The binder covers a face of a bacterial ferredoxin where exposed hydrophobic side chains and loop backbone are bordered by charged residues. It is a nanobody, and both chains are numbered sequentially, without an antibody numbering scheme.

Target: MARGQNEFTTDPKSKVKIKVINELCISAGTCIIKAPGTFDLDEAGIAYVKDGTWDDALDIIEAAKSCPTTAIIIEDMNGNQIWPAKKE

Starting nanobody: QVQLQESGGGLVQAGGSLRLSCAASGTTVSDNPTGWYRQAPGKEREFVAAINEVGSTDYADSVKGRFTISRDNAKNTVYLQMNSLKPEDTAVYYCAVIDWRTTYYDYFKYWGQGTQVTVSS

Nothing here is measured in a lab: the structures and the effects of all substitutions are computed. Each round modifies the current lead and is compared with it. Substitutions are always in the binder, and the residues they contact are the target's.

Round 1 is D58Y+F108R. D58 in CDR2 rests on target A28 and P68, while F108 in CDR3 has no steady contact. Binding probably improves, and this becomes the current lead. Y58 keeps both contacts and adds I26, although binder Y105 lets go of F8 and E75. An aromatic ring plausibly suits this nonpolar patch better than a carboxylate, but R108, which makes no lasting contact, may also contribute.

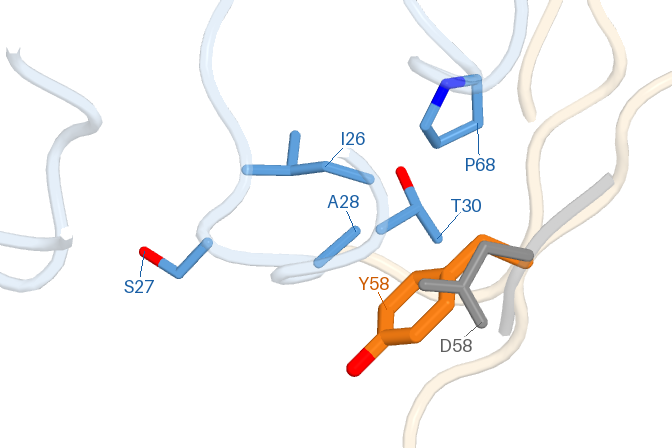
D58Y near target I26, A28 and P68, with the old side chain gray, the new one orange and target residues blue. Dashes in these pictures mark polar contacts in a single prediction; a bond that most other predictions lack is treated as absent in the text.

Round 2 tries D99F+D106E, two CDR3 positions without steady target contacts. The predicted affinity exceeds that of the current lead, so both are kept. Neither new side chain engages the target, but their neighbors rearrange: W100 trades L24 and I73 for packing on K87, T103 reaches Q81, and Y104 gains P84 while losing packing on E75. The effect may work through loop shape.

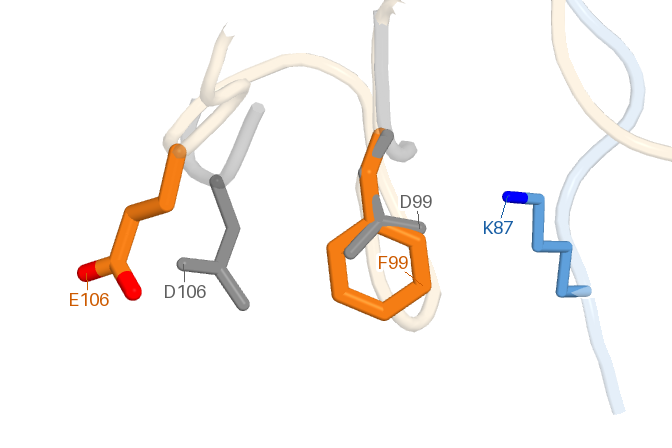
D99F+D106E, shown with target K87.

Round 3 is E53Q+Y105W. E53 in CDR2 hydrogen-bonds to target T70 and packs against T70 and W83, and Y105 in this lead hydrogen-bonds to E75. On this prediction, the pair would make binding weaker, and it is dropped. Q53 keeps the hydrogen bond and W83, but W105 only grazes the target, and binder T102 and T103 lose contacts. Removing the tyrosine hydroxyl may be part of the cost.

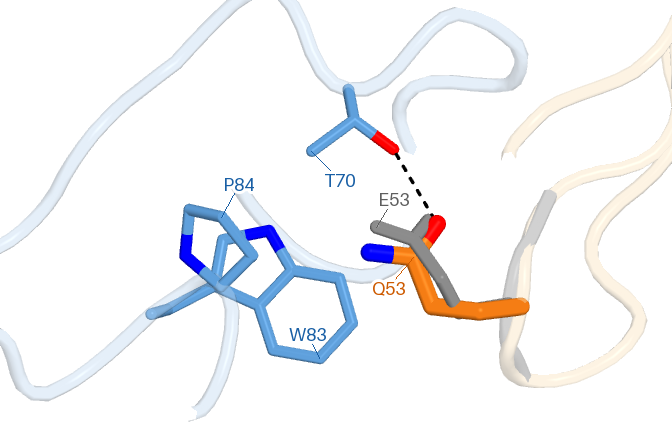
E53Q beside target T70, W83 and P84.

Round 4 makes W100D+T103Q in CDR3. W100 lies against target T70, P84 and K87, with a backbone hydrogen bond to K87, and T103 touches Q81 and K86. In the model, this appears to compromise binding severely, leaving the lead unchanged. No reliable complex emerges. A small, charged aspartate is unlikely to replace the broad surface of an indole.

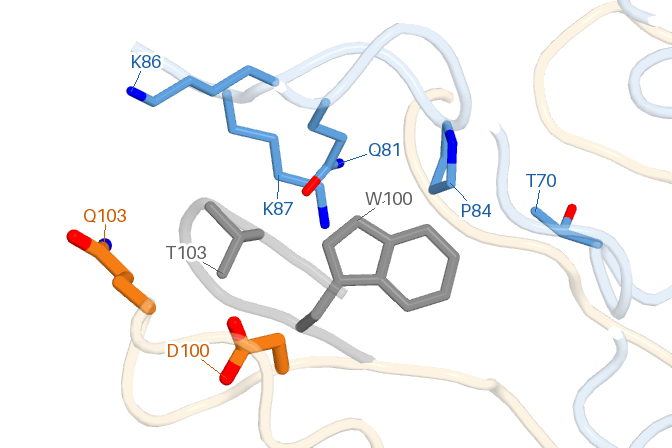
W100D+T103Q overlaid on the earlier pose, near target T70, Q81, P84 and K87.

Round 5 is I98M+T103V. I98 in CDR3 sits on target L24 and T69, and T103 on Q81 and K86. Predicted binding worsens sharply, so neither is kept. M98 retains both partners, but V103 has none, and the backbone hydrogen bonds from binder W100 and T102 to K87 disappear. Either substitution could be unsettling the loop.

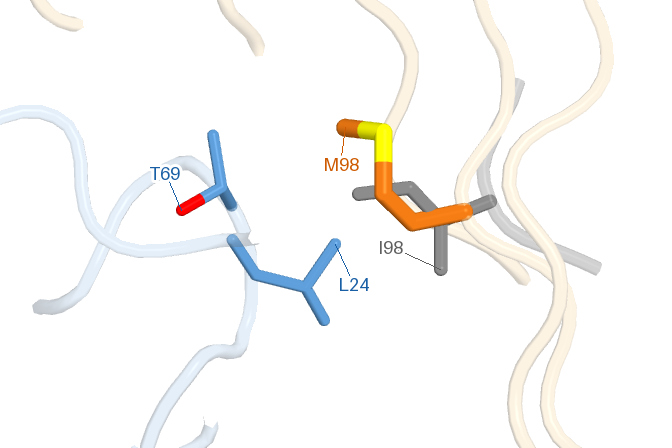
I98M against target L24 and T69.

Round 6 tests A50L+V54E in CDR2. A50 touches target P68, and V54 lies against K65 and W83. Binding probably deteriorates a great deal, and the lead stands. L50 reaches I26, P68 and T69, but the pose shifts, E54 finds no partner, and binder N52 loses its hydrogen bonds to the backbone of K65 and C67. Leucine may be too bulky here, and glutamate may be a poor replacement for valine's nonpolar packing.

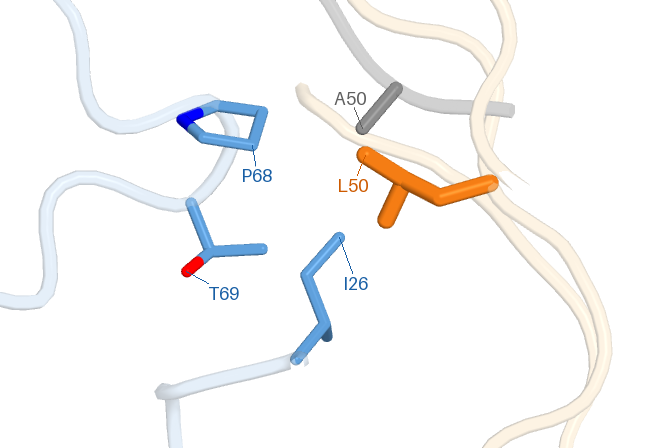
A50L among target I26, P68 and T69.

Round 7 is R101T+T102S+Y104R in CDR3. R101 brushes target K87, and T102 pairs with its backbone. Y104 packs on F8, I73, Q81 and P84 and hydrogen-bonds to E75 and the Q81 backbone. The computed affinity surpasses the current lead's, and all three carry forward. R104 forms a salt bridge with E75 and a hydrogen bond to the G79 backbone, while binder Y105 settles onto I73 and E75. T101 and S102 make no steady contact, and some contacts with K87 go. The charge pairing is a plausible, though not isolated, source of the gain.

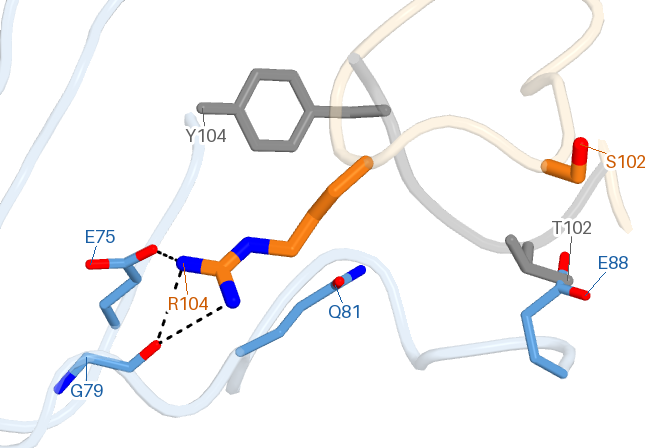
Y104R and T102S, with the old binder laid onto the new pose, near target E75, G79 and Q81.

Round 8 brings I51L+S56Y in CDR2. I51 hardly meets target P68, while S56 hydrogen-bonds to the K65 backbone and touches S66. The pair is expected to make binding much weaker and is discarded. L51 stays marginal, and Y56 lies on K34, K65 and S66 without the hydrogen bond. Extra surface apparently does not replace a small, well-placed hydroxyl.

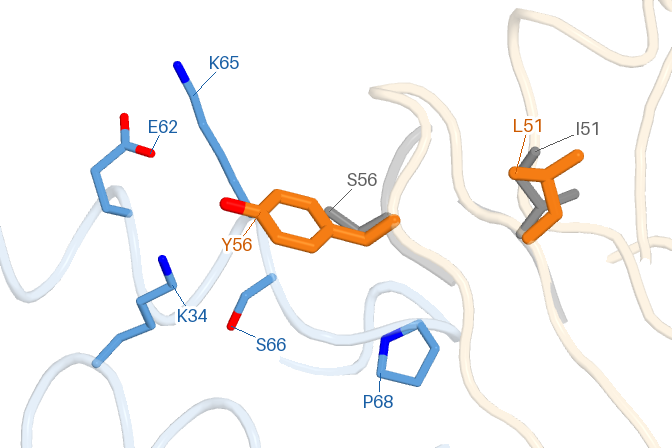
S56Y+I51L near target K34, K65, S66 and P68.

Round 9 is P33V+Y105K+Y107D. P33 in CDR1 rests on target T69. Y105 covers F8, I73, E75 and Q81 and hydrogen-bonds to E75, while Y107 hydrogen-bonds to E23 and packs on L24. The modelled variant appears to lose much of its binding and is set aside. Its placement is uncertain, but two aromatic rings are gone, and D107 could repel E23.

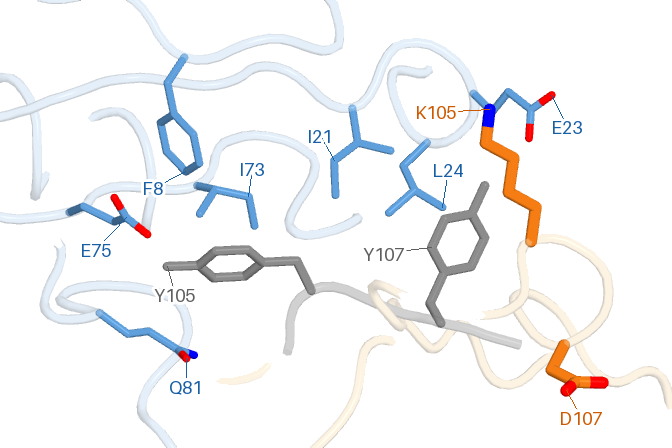
Y105K and Y107D overlaid on the earlier pose, near target F8, E23, L24, I73 and E75.

Round 10 tries D31E+I98A. D31 in CDR1 leans on target K87, and I98 on L24 and T69. Predicted binding falls steeply, so the lead stays. There is no trustworthy pose to inspect, though alanine would probably leave a gap where isoleucine meets L24.

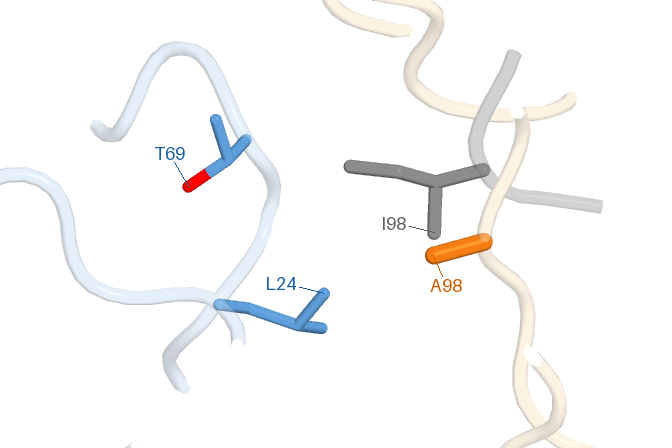
I98A beside target L24 and T69.

Round 11 restores two starting residues with Y58D+R104Y. Y58 covers target I26, A28 and P68, and R104 holds E75 and the G79 backbone. Binding probably suffers badly, and the reversion is rejected. D58 loses I26, and Y104 merely skims Q81 instead of regaining its earlier contacts. This supports the value of Y58 and R104 without separating them.

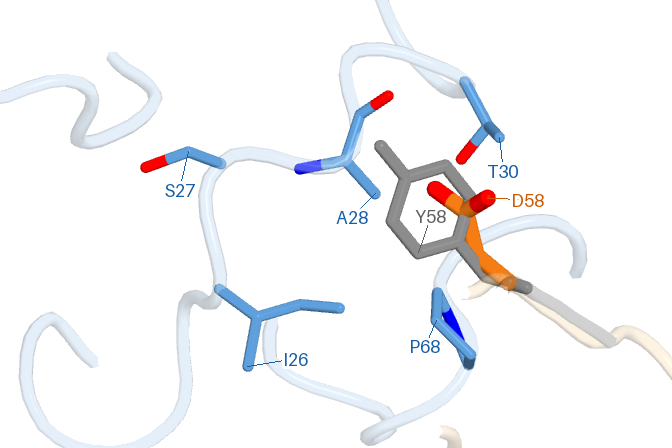
Y58D near target I26, A28 and P68.

Round 12 is E53S+I98M+S102R. E53 engages target T70 and W83, I98 touches L24 and T69, and S102 has no steady partner. The predicted affinity trails the current lead's by a wide margin, and nothing is kept. No dependable pose results. Serine may be too short at 53, and M98 has now appeared in two much poorer variants, though never alone.

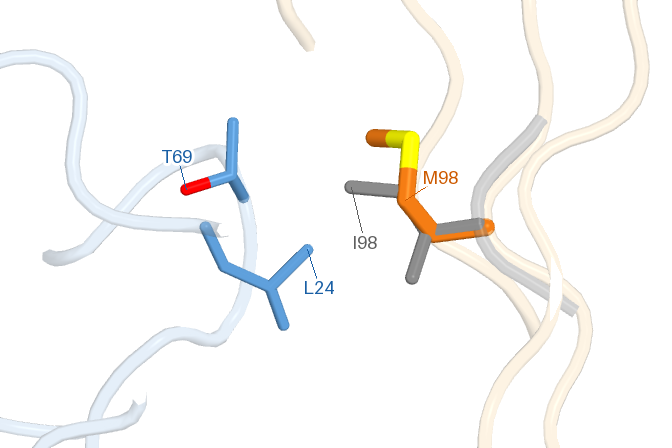
I98M with target L24 and T69.

Round 13 makes D31T+E53N. D31 contacts target K87, and E53 spans T70 and W83. On this prediction, binding would be far weaker, so the lead holds. The model cannot place the binder with confidence. Losing two negative charges near K87 might matter, as might the shorter reach of asparagine.

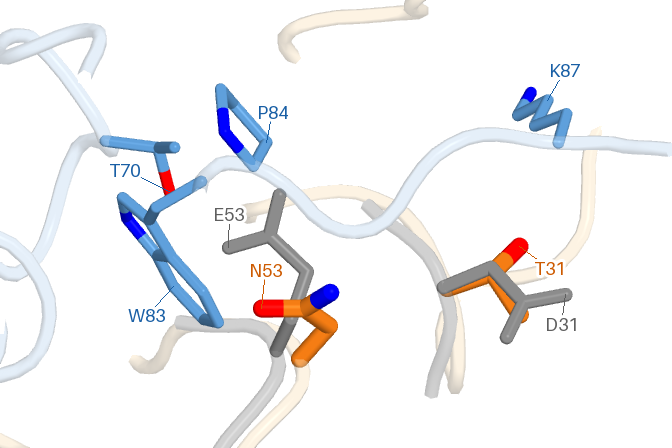
E53N+D31T near target T70, W83 and K87.

Round 14 is D31W+N52Q+Y107L. D31 touches target K87, and Y107 contacts E23 and L24. N52 packs on P68 and hydrogen-bonds to the backbone of K65 and C67. The combination appears to cut modelled binding heavily and is dropped. With no settled pose the cause is unclear, but glutamine could overshoot those backbone groups, and leucine cannot hydrogen-bond to E23.

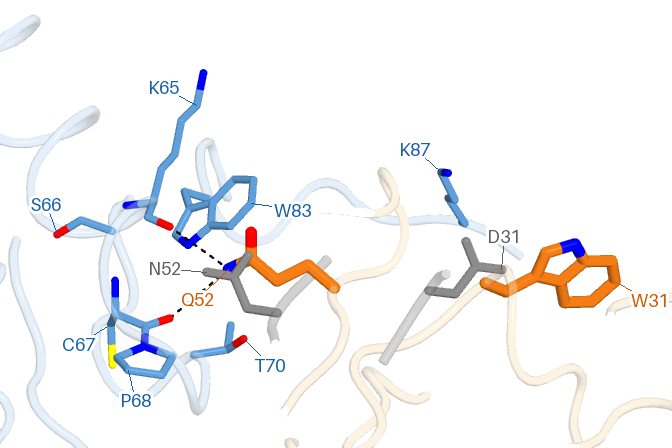
N52Q and D31W near target K65, C67, P68 and K87.

Round 15 tests E53D+Y58D+R104S. The old residues contact target T70 and W83, the I26 patch, and E75 and G79, respectively. Computed binding worsens greatly, and the lead is retained. No convincing complex forms, perhaps because three separate anchors are shortened at once.

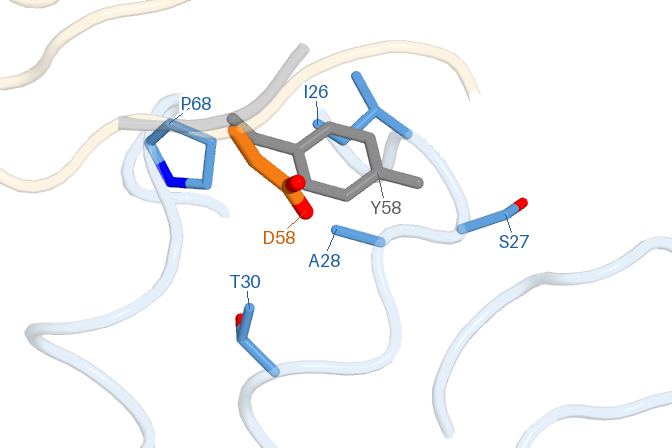
Y58D beside target I26, A28 and P68.

Round 16 is Y58D+T101R. Y58 lies on target I26, A28 and P68, while T101 has no lasting contact. Binding probably deteriorates markedly, so neither is adopted. D58 again loses I26, and R101 finds no partner. Binder R104, though unchanged, releases E75 and G79, so the damage may extend beyond position 58.

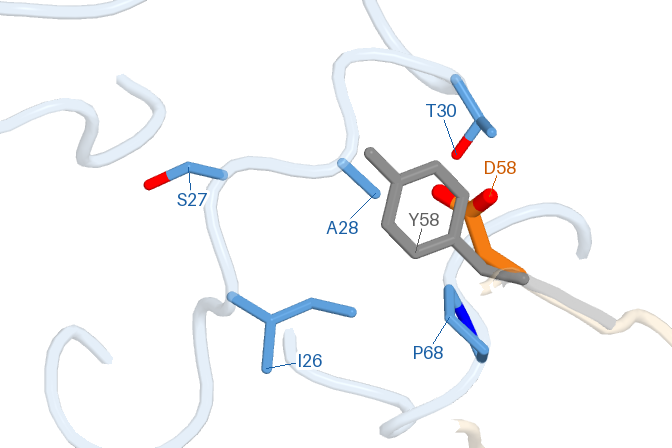
Y58D at the target patch of I26, A28 and P68.

Round 17 tries P33L+Y107D. P33 touches target T69, and Y107 engages E23 and L24. The expected affinity falls far below the current lead's, and the pair is discarded. The pose is unresolved, as in round 9, which also replaced the rigid proline and put a carboxylate at 107. Either could be responsible.

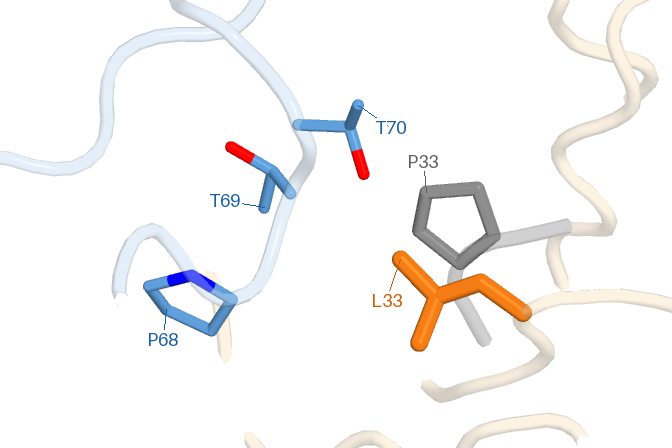
P33L near target P68, T69 and T70.

Round 18 is N52I+S56I. Both old side chains hydrogen-bond to the target backbone, N52 at K65 and C67 and S56 at K65. The prediction is for much weaker binding, and the lead stays. No credible pose is found. Isoleucine side chains cannot make these bonds and would probably leave the backbone groups unsatisfied.

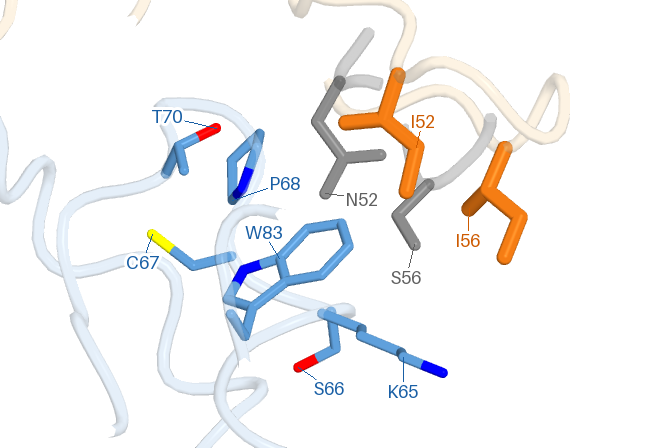
N52I+S56I near target K65, S66, C67 and P68.

The best design overall is the round 7 lead, carrying D58Y+D99F+R101T+T102S+Y104R+D106E+F108R. It has a confidently modelled interface and is predicted to bind far better than the start.

Final nanobody: QVQLQESGGGLVQAGGSLRLSCAASGTTVSDNPTGWYRQAPGKEREFVAAINEVGSTYYADSVKGRFTISRDNAKNTVYLQMNSLKPEDTAVYYCAVIFWTSTRYEYRKYWGQGTQVTVSS

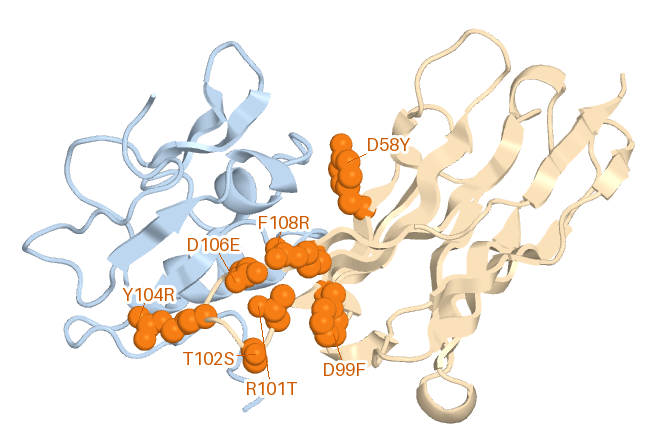
The final complex, with the target pale blue, the binder pale orange and side chains that differ from the start as orange spheres.

Every round changes several residues together, so preferences at single positions are inferences. In CDR2, the predictions favor small polar side chains, N52 and S56, against the target backbone at K65 and C67, with compact A50 on P68. They favor E53 reaching T70 and W83, nonpolar V54 beside it, and aromatic Y58 joining framework F47 on target I26. In CDR1, P33 stays on T69 and D31 on K87.

In CDR3, they favor branched, hydrophobic I98 on target L24 and T69, and broad W100 across I21, T70 and P84. The target's acidic residues are met by positively charged R104 and the Y105 hydroxyl at E75, and by the Y107 hydroxyl at E23, with both rings also supplying packing. The predictions argue against enlarging 50, 52 or 56, shortening 53 or 98, and putting aspartate in place of the aromatics at 58, 100 or 107.